Minibinder design against the YdaS family helix-turn-helix protein from Asaia

Target sequence: MKTFADMVKEHGGKQAVAALFGVSRSAVNKWCVSNRVPTTKAALIGETFNVDPHILRPDVFPNSILGGRK

Starting binder sequence: MSEEEKLKLFEDLLRQLIRFYKGEFRERGASAEEAVDELMRIIRQAAKELGIEISESLERKLREKGKERFEKEMSQ

Folding the sequences together gives this model.
Amino acid sequence: MKTFADMVKEHGGKQAVAALFGVSRSAVNKWCVSNRVPTTKAALIGETFNVDPHILRPDVFPNSILGGRK
Amino acid sequence: MSEEEKLKLFEDLLRQLIRFYKGEFRERGASAEEAVDELMRIIRQAAKELGIEISESLERKLREKGKERFEKEMSQ
Repeated sequence: MKTFADMVKEHGGKQAVAALFGVSRSAVNKWCVSNRVPTTKAALIGETFNVDPHILRPDVFPNSILGGRK
Repeated sequence: MSEEEKLKLFEDLLRQLIRFYKGEFRERGASAEEAVDELMRIIRQAAKELGIEISESLERKLREKGKERFEKEMSQ
């Protein structure tokens, strides 16, 4: 499974990704170490990296938002 | 964080979520109210993670904005 750190390397490294998302390099490093992105960033990061936000935060972004609801 | 800043933050998140789940909403024929109900669950979880309180007035505004955005997206 590709980690967030792998995605960051593919997109030019921590400093480049930090600039891309308007955050500090330190924030990107923390996300890489934890392999976990903030809930508020997951959709944007997923769109930018072409990765499903469910992969980035499965605890917040369900595969199906309506599921078995009626 | 000001109420205006909270509104902008969560409106942006709602817009992204509507776009992300658009296919499912379209396939299932979800109404704006149904979609926003489910998406607000994610918004509340994001707020909790950030330590941000969502007042009744802020939630009402977010629901209104969410329904408006949903209608716009589904019409495209």

The structures and outcomes described here were computed rather than measured, so they are plausible but untested predictions.

Candidate 1. E49G made the binder less likely to bind than the starting design, by the model. In the binder's second helix, E49 had formed salt bridges with target R36 and R57 and hydrogen bonds to both the side chain and backbone of target T39. Glycine kept no steady contact, and new packing by binder L9 and Y21 evidently did not compensate. The loss probably reflected the missing carboxylate, although glycine also tends to destabilize helices. The starting design remained the running best.

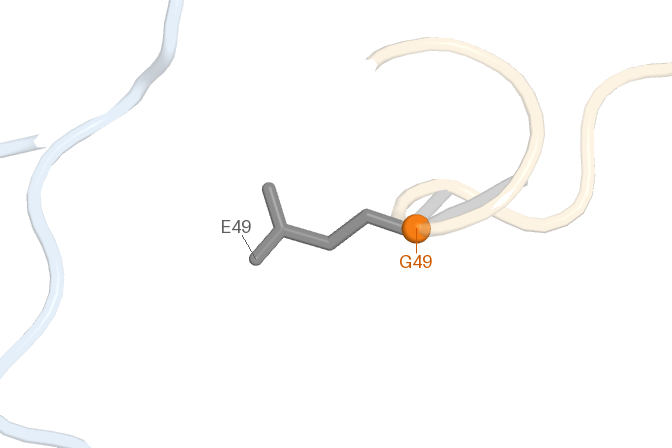
E49G, with the old binder laid onto the new pose and no target residue near enough to draw; close-ups show old side chains in gray, new ones in orange and target residues in blue. The close-ups each come from a single predicted structure, whose polar contacts are dashed; only those that persist from model to model count as bonds in the text.

Candidate 2. With F20S, the model judged binding more likely. F20, in the binder's first helix, had packed against target D52 and P53, whereas serine only grazed target A43 and P53. Binder Q16 also lost its packing on A43. These thinner contacts did not explain the gain, though the large ring may have been an awkward fit beside the charged D52. F20S was carried forward.

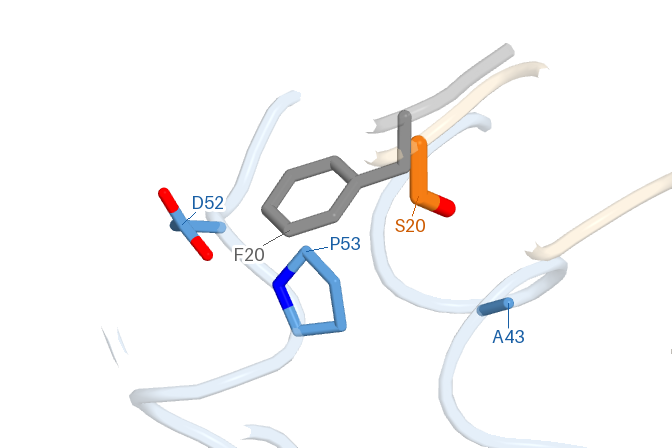
F20S, shown with target A43, D52 and P53.

Candidate 3. S20L produced a design far more likely to bind, by the model. Where serine had hardly reached the target, leucine packed against its P53 and F61. The improvement came despite the loss of a salt bridge between binder R19 and target E47. Leucine suits a helix, and it probably filled this nonpolar site without the rigid bulk of phenylalanine. This candidate became the running best.

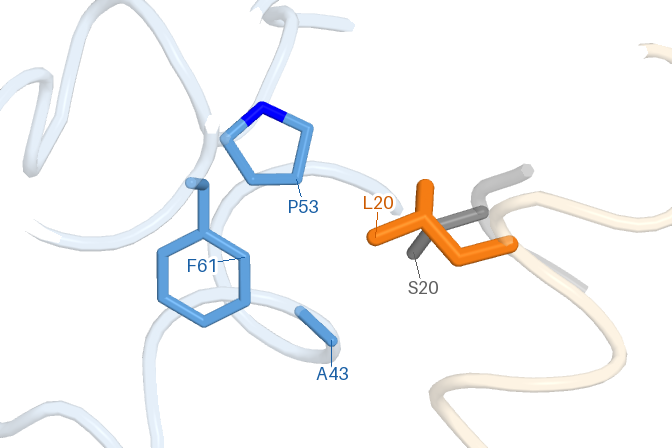
S20L, shown with target A43, P53 and F61.

Candidate 4. E49M left the binder far less likely to bind, in the model's estimate. The glutamate had engaged target R36, R57 and T39, and with methionine the model could not place the binder reliably. Methionine has comparable reach but cannot form salt bridges and makes poor hydrogen bonds. Together with E49G, this suggested that the site needed the acidic group itself. E49 was kept.

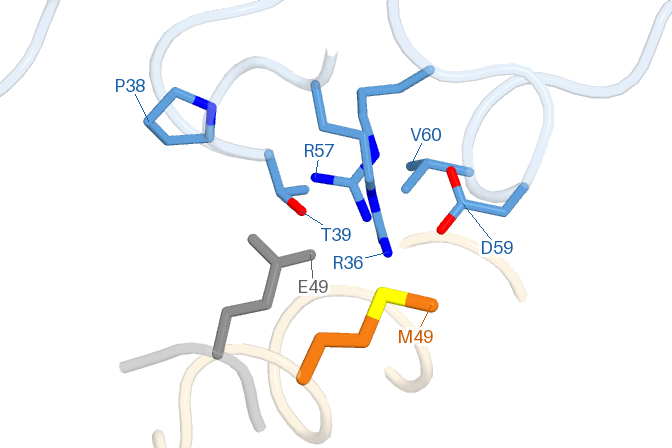
E49M, shown with target R36, T39, R57 and their neighbors.

Candidate 5. After L39V, predicted binding was much less likely. Binder L39, in the second helix, had packed on I65 in a target loop, which the shorter valine scarcely reached. Binder I42 picked up I65 but lost target F61, and binder E49 lost its hydrogen bond to the backbone of target T39. Shortening this side chain thus seemed to disturb contacts further along the helix. The mutation was dropped.

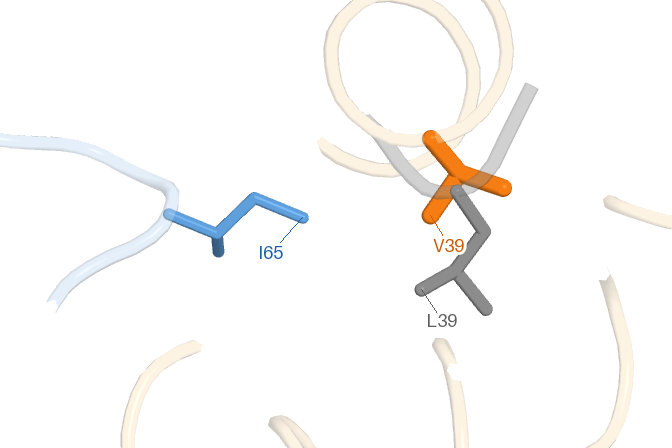
L39V, shown with target I65.

Candidate 6. L13F+I18F+R28E+E38M was far less likely to bind than the running best, by the model, and adopted a different pose. Binder residue 13 moved from target T40 to I65. Residues 28 and 38 went the opposite way, leaving the target's I65–R69 stretch: E28 hydrogen-bonded to T39 and T40, and M38 packed on those threonines and V60. Residue 18 had no steady target contact in either form. With all four mutations made together and the binder repositioned, none could be blamed individually, and the set was discarded.

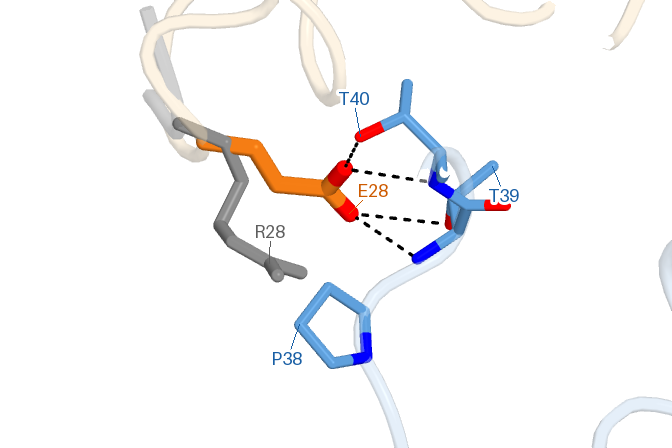
R28E, with the old binder laid onto the new pose, shown with target P38, T39 and T40.

Candidate 7. The model rated F25A much less likely to bind. The ring of F25, in the binder's first helix, had covered target I65 and L66, while alanine made only a glancing contact with L66. Binder E38 also lost its salt bridge to target R69, although binder R28 and A30 found new contacts on the same loop. That hydrophobic patch appeared to need more cover than a methyl group could give, and F25 stayed.

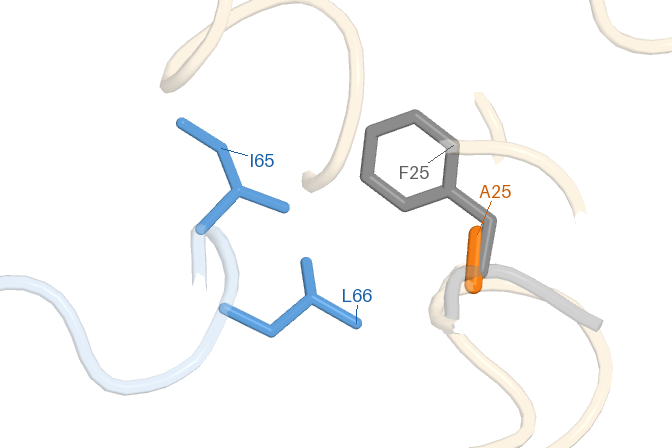
F25A, shown with target I65 and L66.

Candidate 8. E24Y sharply lowered the modelled likelihood of binding. From the binder's first helix, E24 had hydrogen-bonded to target S64 and to the backbone of I65 and L66. Tyrosine packed on target P62, S64 and G67 but made none of those bonds. The pose shifted, with binder L20 leaving target F61 and binder Y21 and F25 leaving I65. The glutamate's polar contacts had probably held the loop against those side chains. The running best was unchanged.

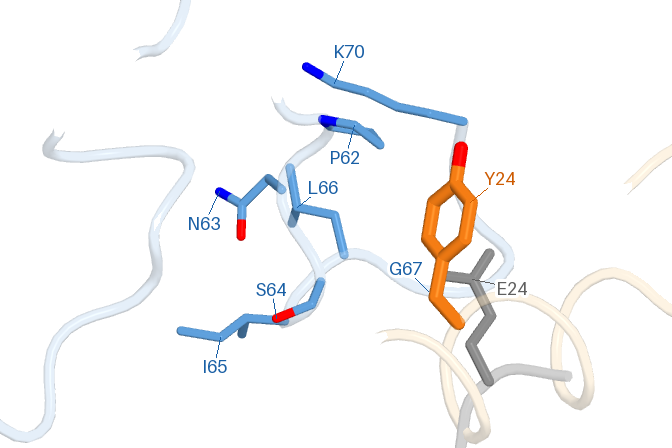
E24Y, shown with the target loop from P62 to G67 and with K70.

Candidate 9. Y21K+R28Q+I42W+Q45E came out far less likely to bind, by the model. Binder Y21 had hydrogen-bonded to the backbone of target P62 and packed on I65, R28 had contacted target L66 and R69, I42 had packed on target V60 and F61, and Q45 on V60. The variant had no dependable pose, so its contacts could not be read. New charges or a bulky tryptophan beside this largely nonpolar loop were plausible causes, but could not be separated. None of the mutations was kept.

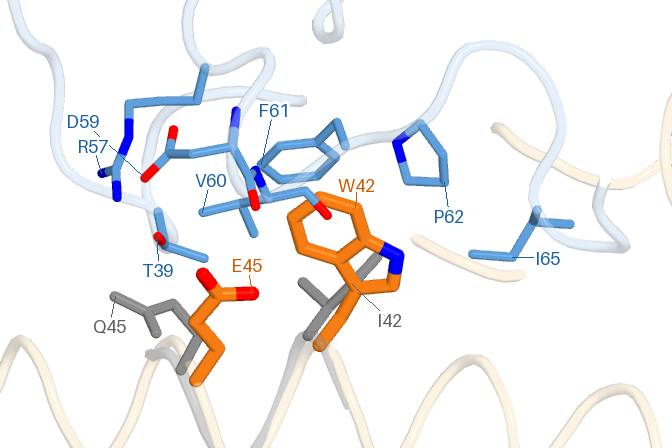
I42W and Q45E, with the variant laid onto the earlier design's pose, shown with target residues including D59, V60 and F61.

Candidate 10. L39W also made binding far less likely in the model. Despite its size, tryptophan made no steady target contact where leucine had packed on target I65. Binder L13 lost target T40, while binder Q16 gained A43. Since both a smaller and a larger residue had fared badly, position 39 probably depended on leucine's particular shape, perhaps partly for packing within the binder. L39 was retained.

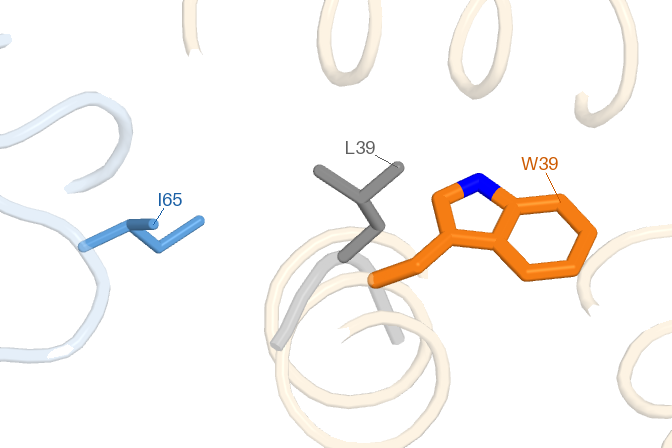
L39W, shown with target I65.

Candidate 11. With E24F, the design was predicted to be much less likely to bind. Phenylalanine merely brushed the target loop between P62 and G68, and the glutamate's hydrogen bonds were gone. The pose shifted again: binder Y21 traded target I65 for F61, P62 and S64, and binder L13 and L20 lost T40 and F61, respectively. As with tyrosine, a ring seemed a poor partner for the loop's polar groups. The mutation was set aside.

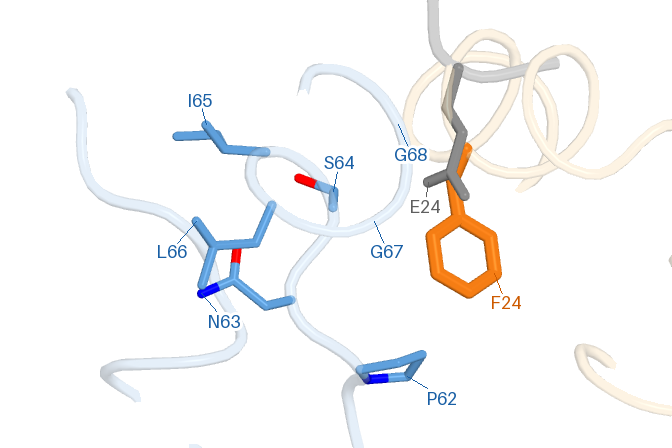
E24F, shown with the target loop from P62 to G68.

Candidate 12. E24M was less likely to bind, by the model, though it cost less than either aromatic residue had. Methionine packed on target G67 and G68 without replacing the hydrogen bonds to S64, I65 and L66. Binder L20 again lost target F61, and binder Y21 and F25 lost I65. A flexible chain may have been easier to accommodate than a ring, but still offered the loop no polar anchor. E24 remained in the running best.

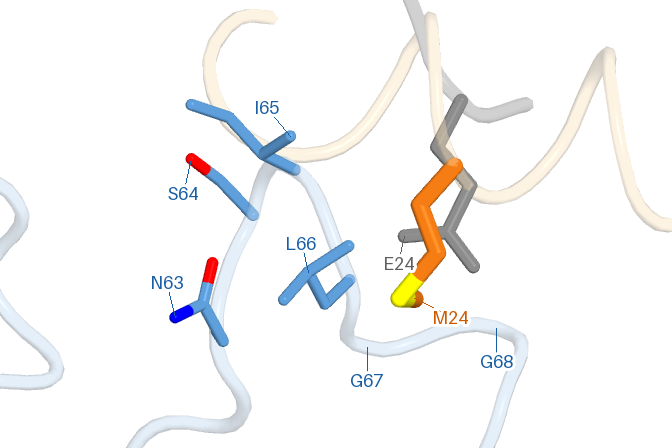
E24M, shown with the target loop from N63 to G68.

Candidate 13. L20I brought a large fall in the predicted likelihood of binding. Isoleucine kept leucine's contacts with target P53 and F61 and added A43, so the local contacts did not account for the result. Elsewhere, binder I42 lost F61, and binder E49 came close to the like-charged target D59. Branching next to the backbone may have changed how the helix sat on the target. Leucine was kept.

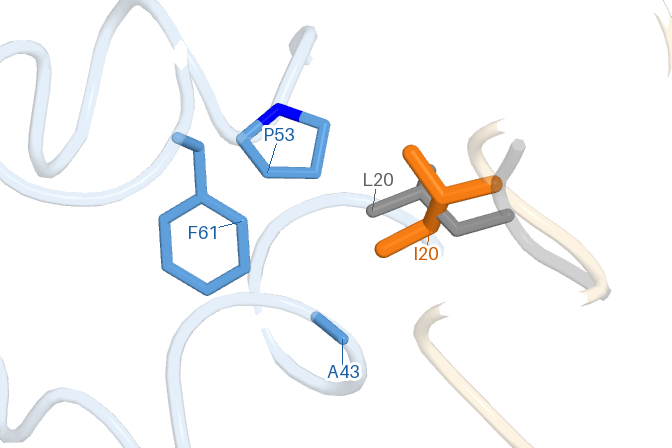
L20I, shown with target A43, P53 and F61.

Candidate 14. Y21I was less likely to bind, according to the model. The tyrosine, in the binder's first helix, had combined a hydrogen bond to the backbone of target P62 with packing on I65. Isoleucine only skimmed target F61 and I65. As the pose shifted, binder L20 gained packing on target A43 and I65, but binder E24 lost its hydrogen bonds to S64 and I65. Tyrosine's reach and hydroxyl probably helped position the loop, and it was retained.

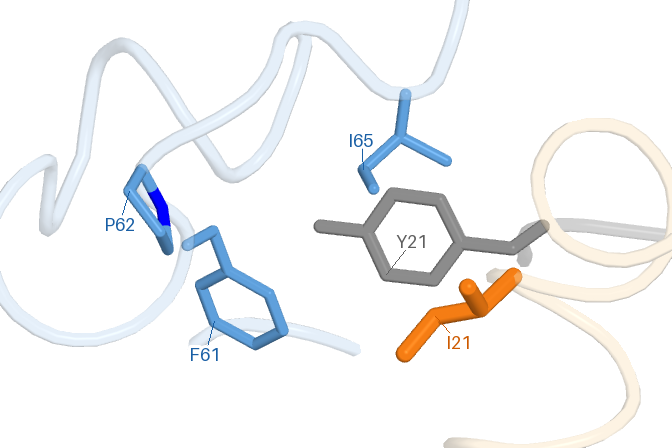
Y21I, shown with target F61, P62 and I65.

Candidate 15. By the model, L20V made binding far less likely. Valine still packed on target P53 but no longer on F61, and a new hydrogen bond from binder Q16 to the backbone of target L44 did not make up the difference. Valine and isoleucine both branch at the beta carbon, so their shared decline suggested that shape mattered here as well as hydrophobicity. The running best kept L20.

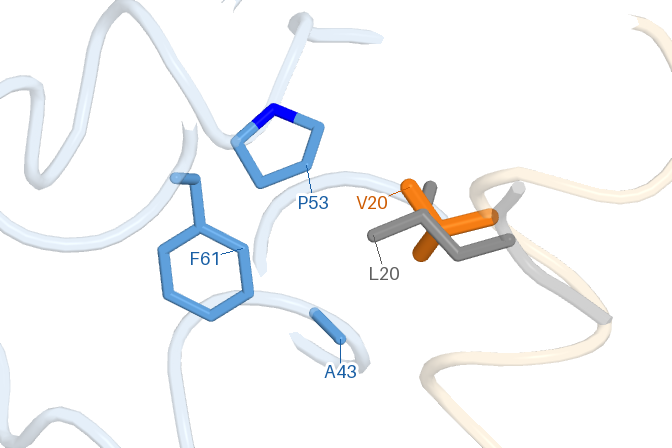
L20V, shown with target A43, P53 and F61.

Candidate 16. L13F+Q16L+E24K+E38M was more likely to bind than the running best, by the model. In the binder's first helix, F13 spread across target T39, T40 and A43, where leucine had packed only on T40. L16 packed on target A43, L44 and E47, a helical face that glutamine had hardly touched. K24 exchanged the glutamate's hydrogen bonds for a salt bridge with target D52 and a bond to the backbone of N63. In the second helix, M38 gave up a salt bridge with target R69 and packed on P62 and I65. Binder R19 regained its salt bridge with target E47, while binder L17 and L20 lost F61 and F25 lost L66. Broader packing and the new charge pairs plausibly helped, but no mutation could be credited alone. L13F and E38M had also appeared in candidate 6, so their value could not be judged apart from their companions. All four were carried forward.

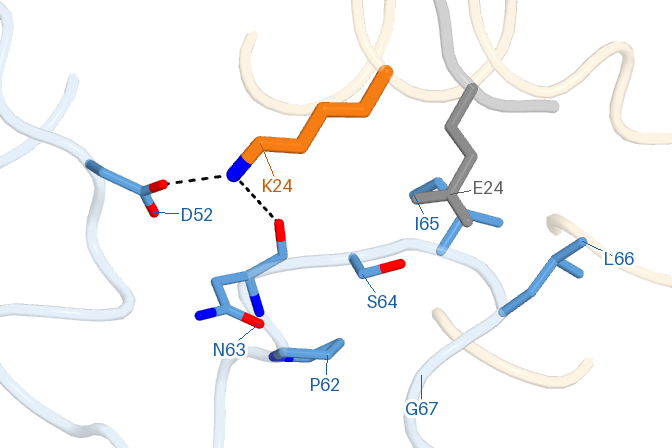
E24K, shown with target D52 and the loop from P62 to G67.

Candidate 17. L16I+K24Y+S31T+M38L reduced the modelled likelihood of binding. Binder I16 lost target L44, L38 kept target P62 but lost I65, and Y24 packed on target S64 in place of lysine's bonds to D52 and N63. Residue 31, in a binder loop, had no steady target contact before or after. Binder Y21, F25 and R28 all lost I65 as well. The decline was consistent with the earlier nonpolar and aromatic replacements at position 24, though it could not be assigned to K24Y alone. The set was not adopted.

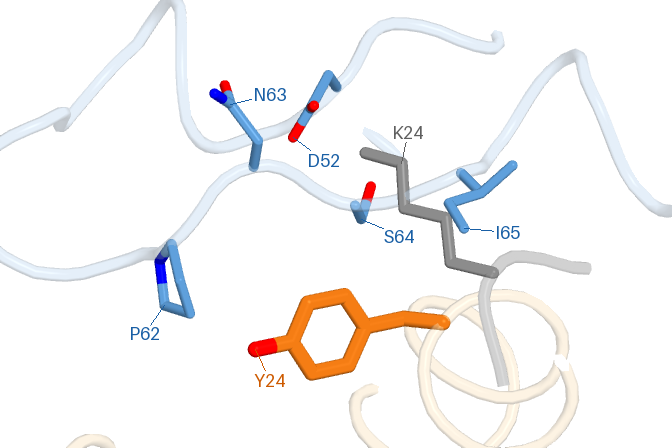
K24Y, shown with target D52 and the loop from P62 to I65.

The best design overall was candidate 16, which differed from the start by L13F+Q16L+F20L+E24K+E38M. By the model, it was far more likely to bind than the starting design, and its interface was predicted with confidence.

Final binder sequence: MSEEEKLKLFEDFLRLLIRLYKGKFRERGASAEEAVDMLMRIIRQAAKELGIEISESLERKLREKGKERFEKEMSQ

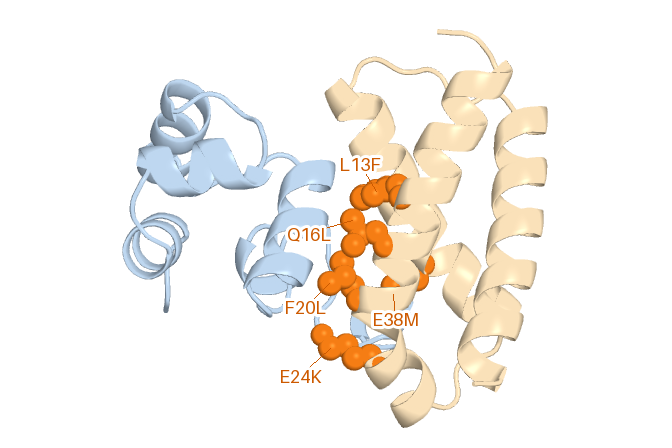
The whole final complex, with the target in pale blue, the binder in pale orange and the side chains that differ from the start as orange spheres.

For this target, the predictions favored nonpolar packing on two surfaces, supported by polar anchors. On the target's helical surface, binder F13, L16 and L20 together covered T39, T40, A43, L44, E47 and P53. The evidence was clearest at position 20, where leucine was preferred to phenylalanine, serine, isoleucine and valine; F13 and L16 were supported only as part of a group. On the target's V60–I65 loop, binder Y21, F25, M38 and I42 supplied packing, with Y21 also bonding to the backbone of P62. The model favored keeping both aromatic residues, along with leucine at binder position 39, even though L39 was not among the final design's contacts.

The favored anchors were a glutamate at binder position 49, facing target T39 and R57, and a long, charged residue at position 24, either glutamate bonding to the loop or, in the final combination, lysine reaching target D52 and N63. Binder R19 added a salt bridge to target E47 but was never varied. The predictions argued against removing the acid at 49, placing aromatic or nonpolar residues at 24, using beta-branched residues at 20, shrinking 21 or 25, and swapping L39 for valine or tryptophan.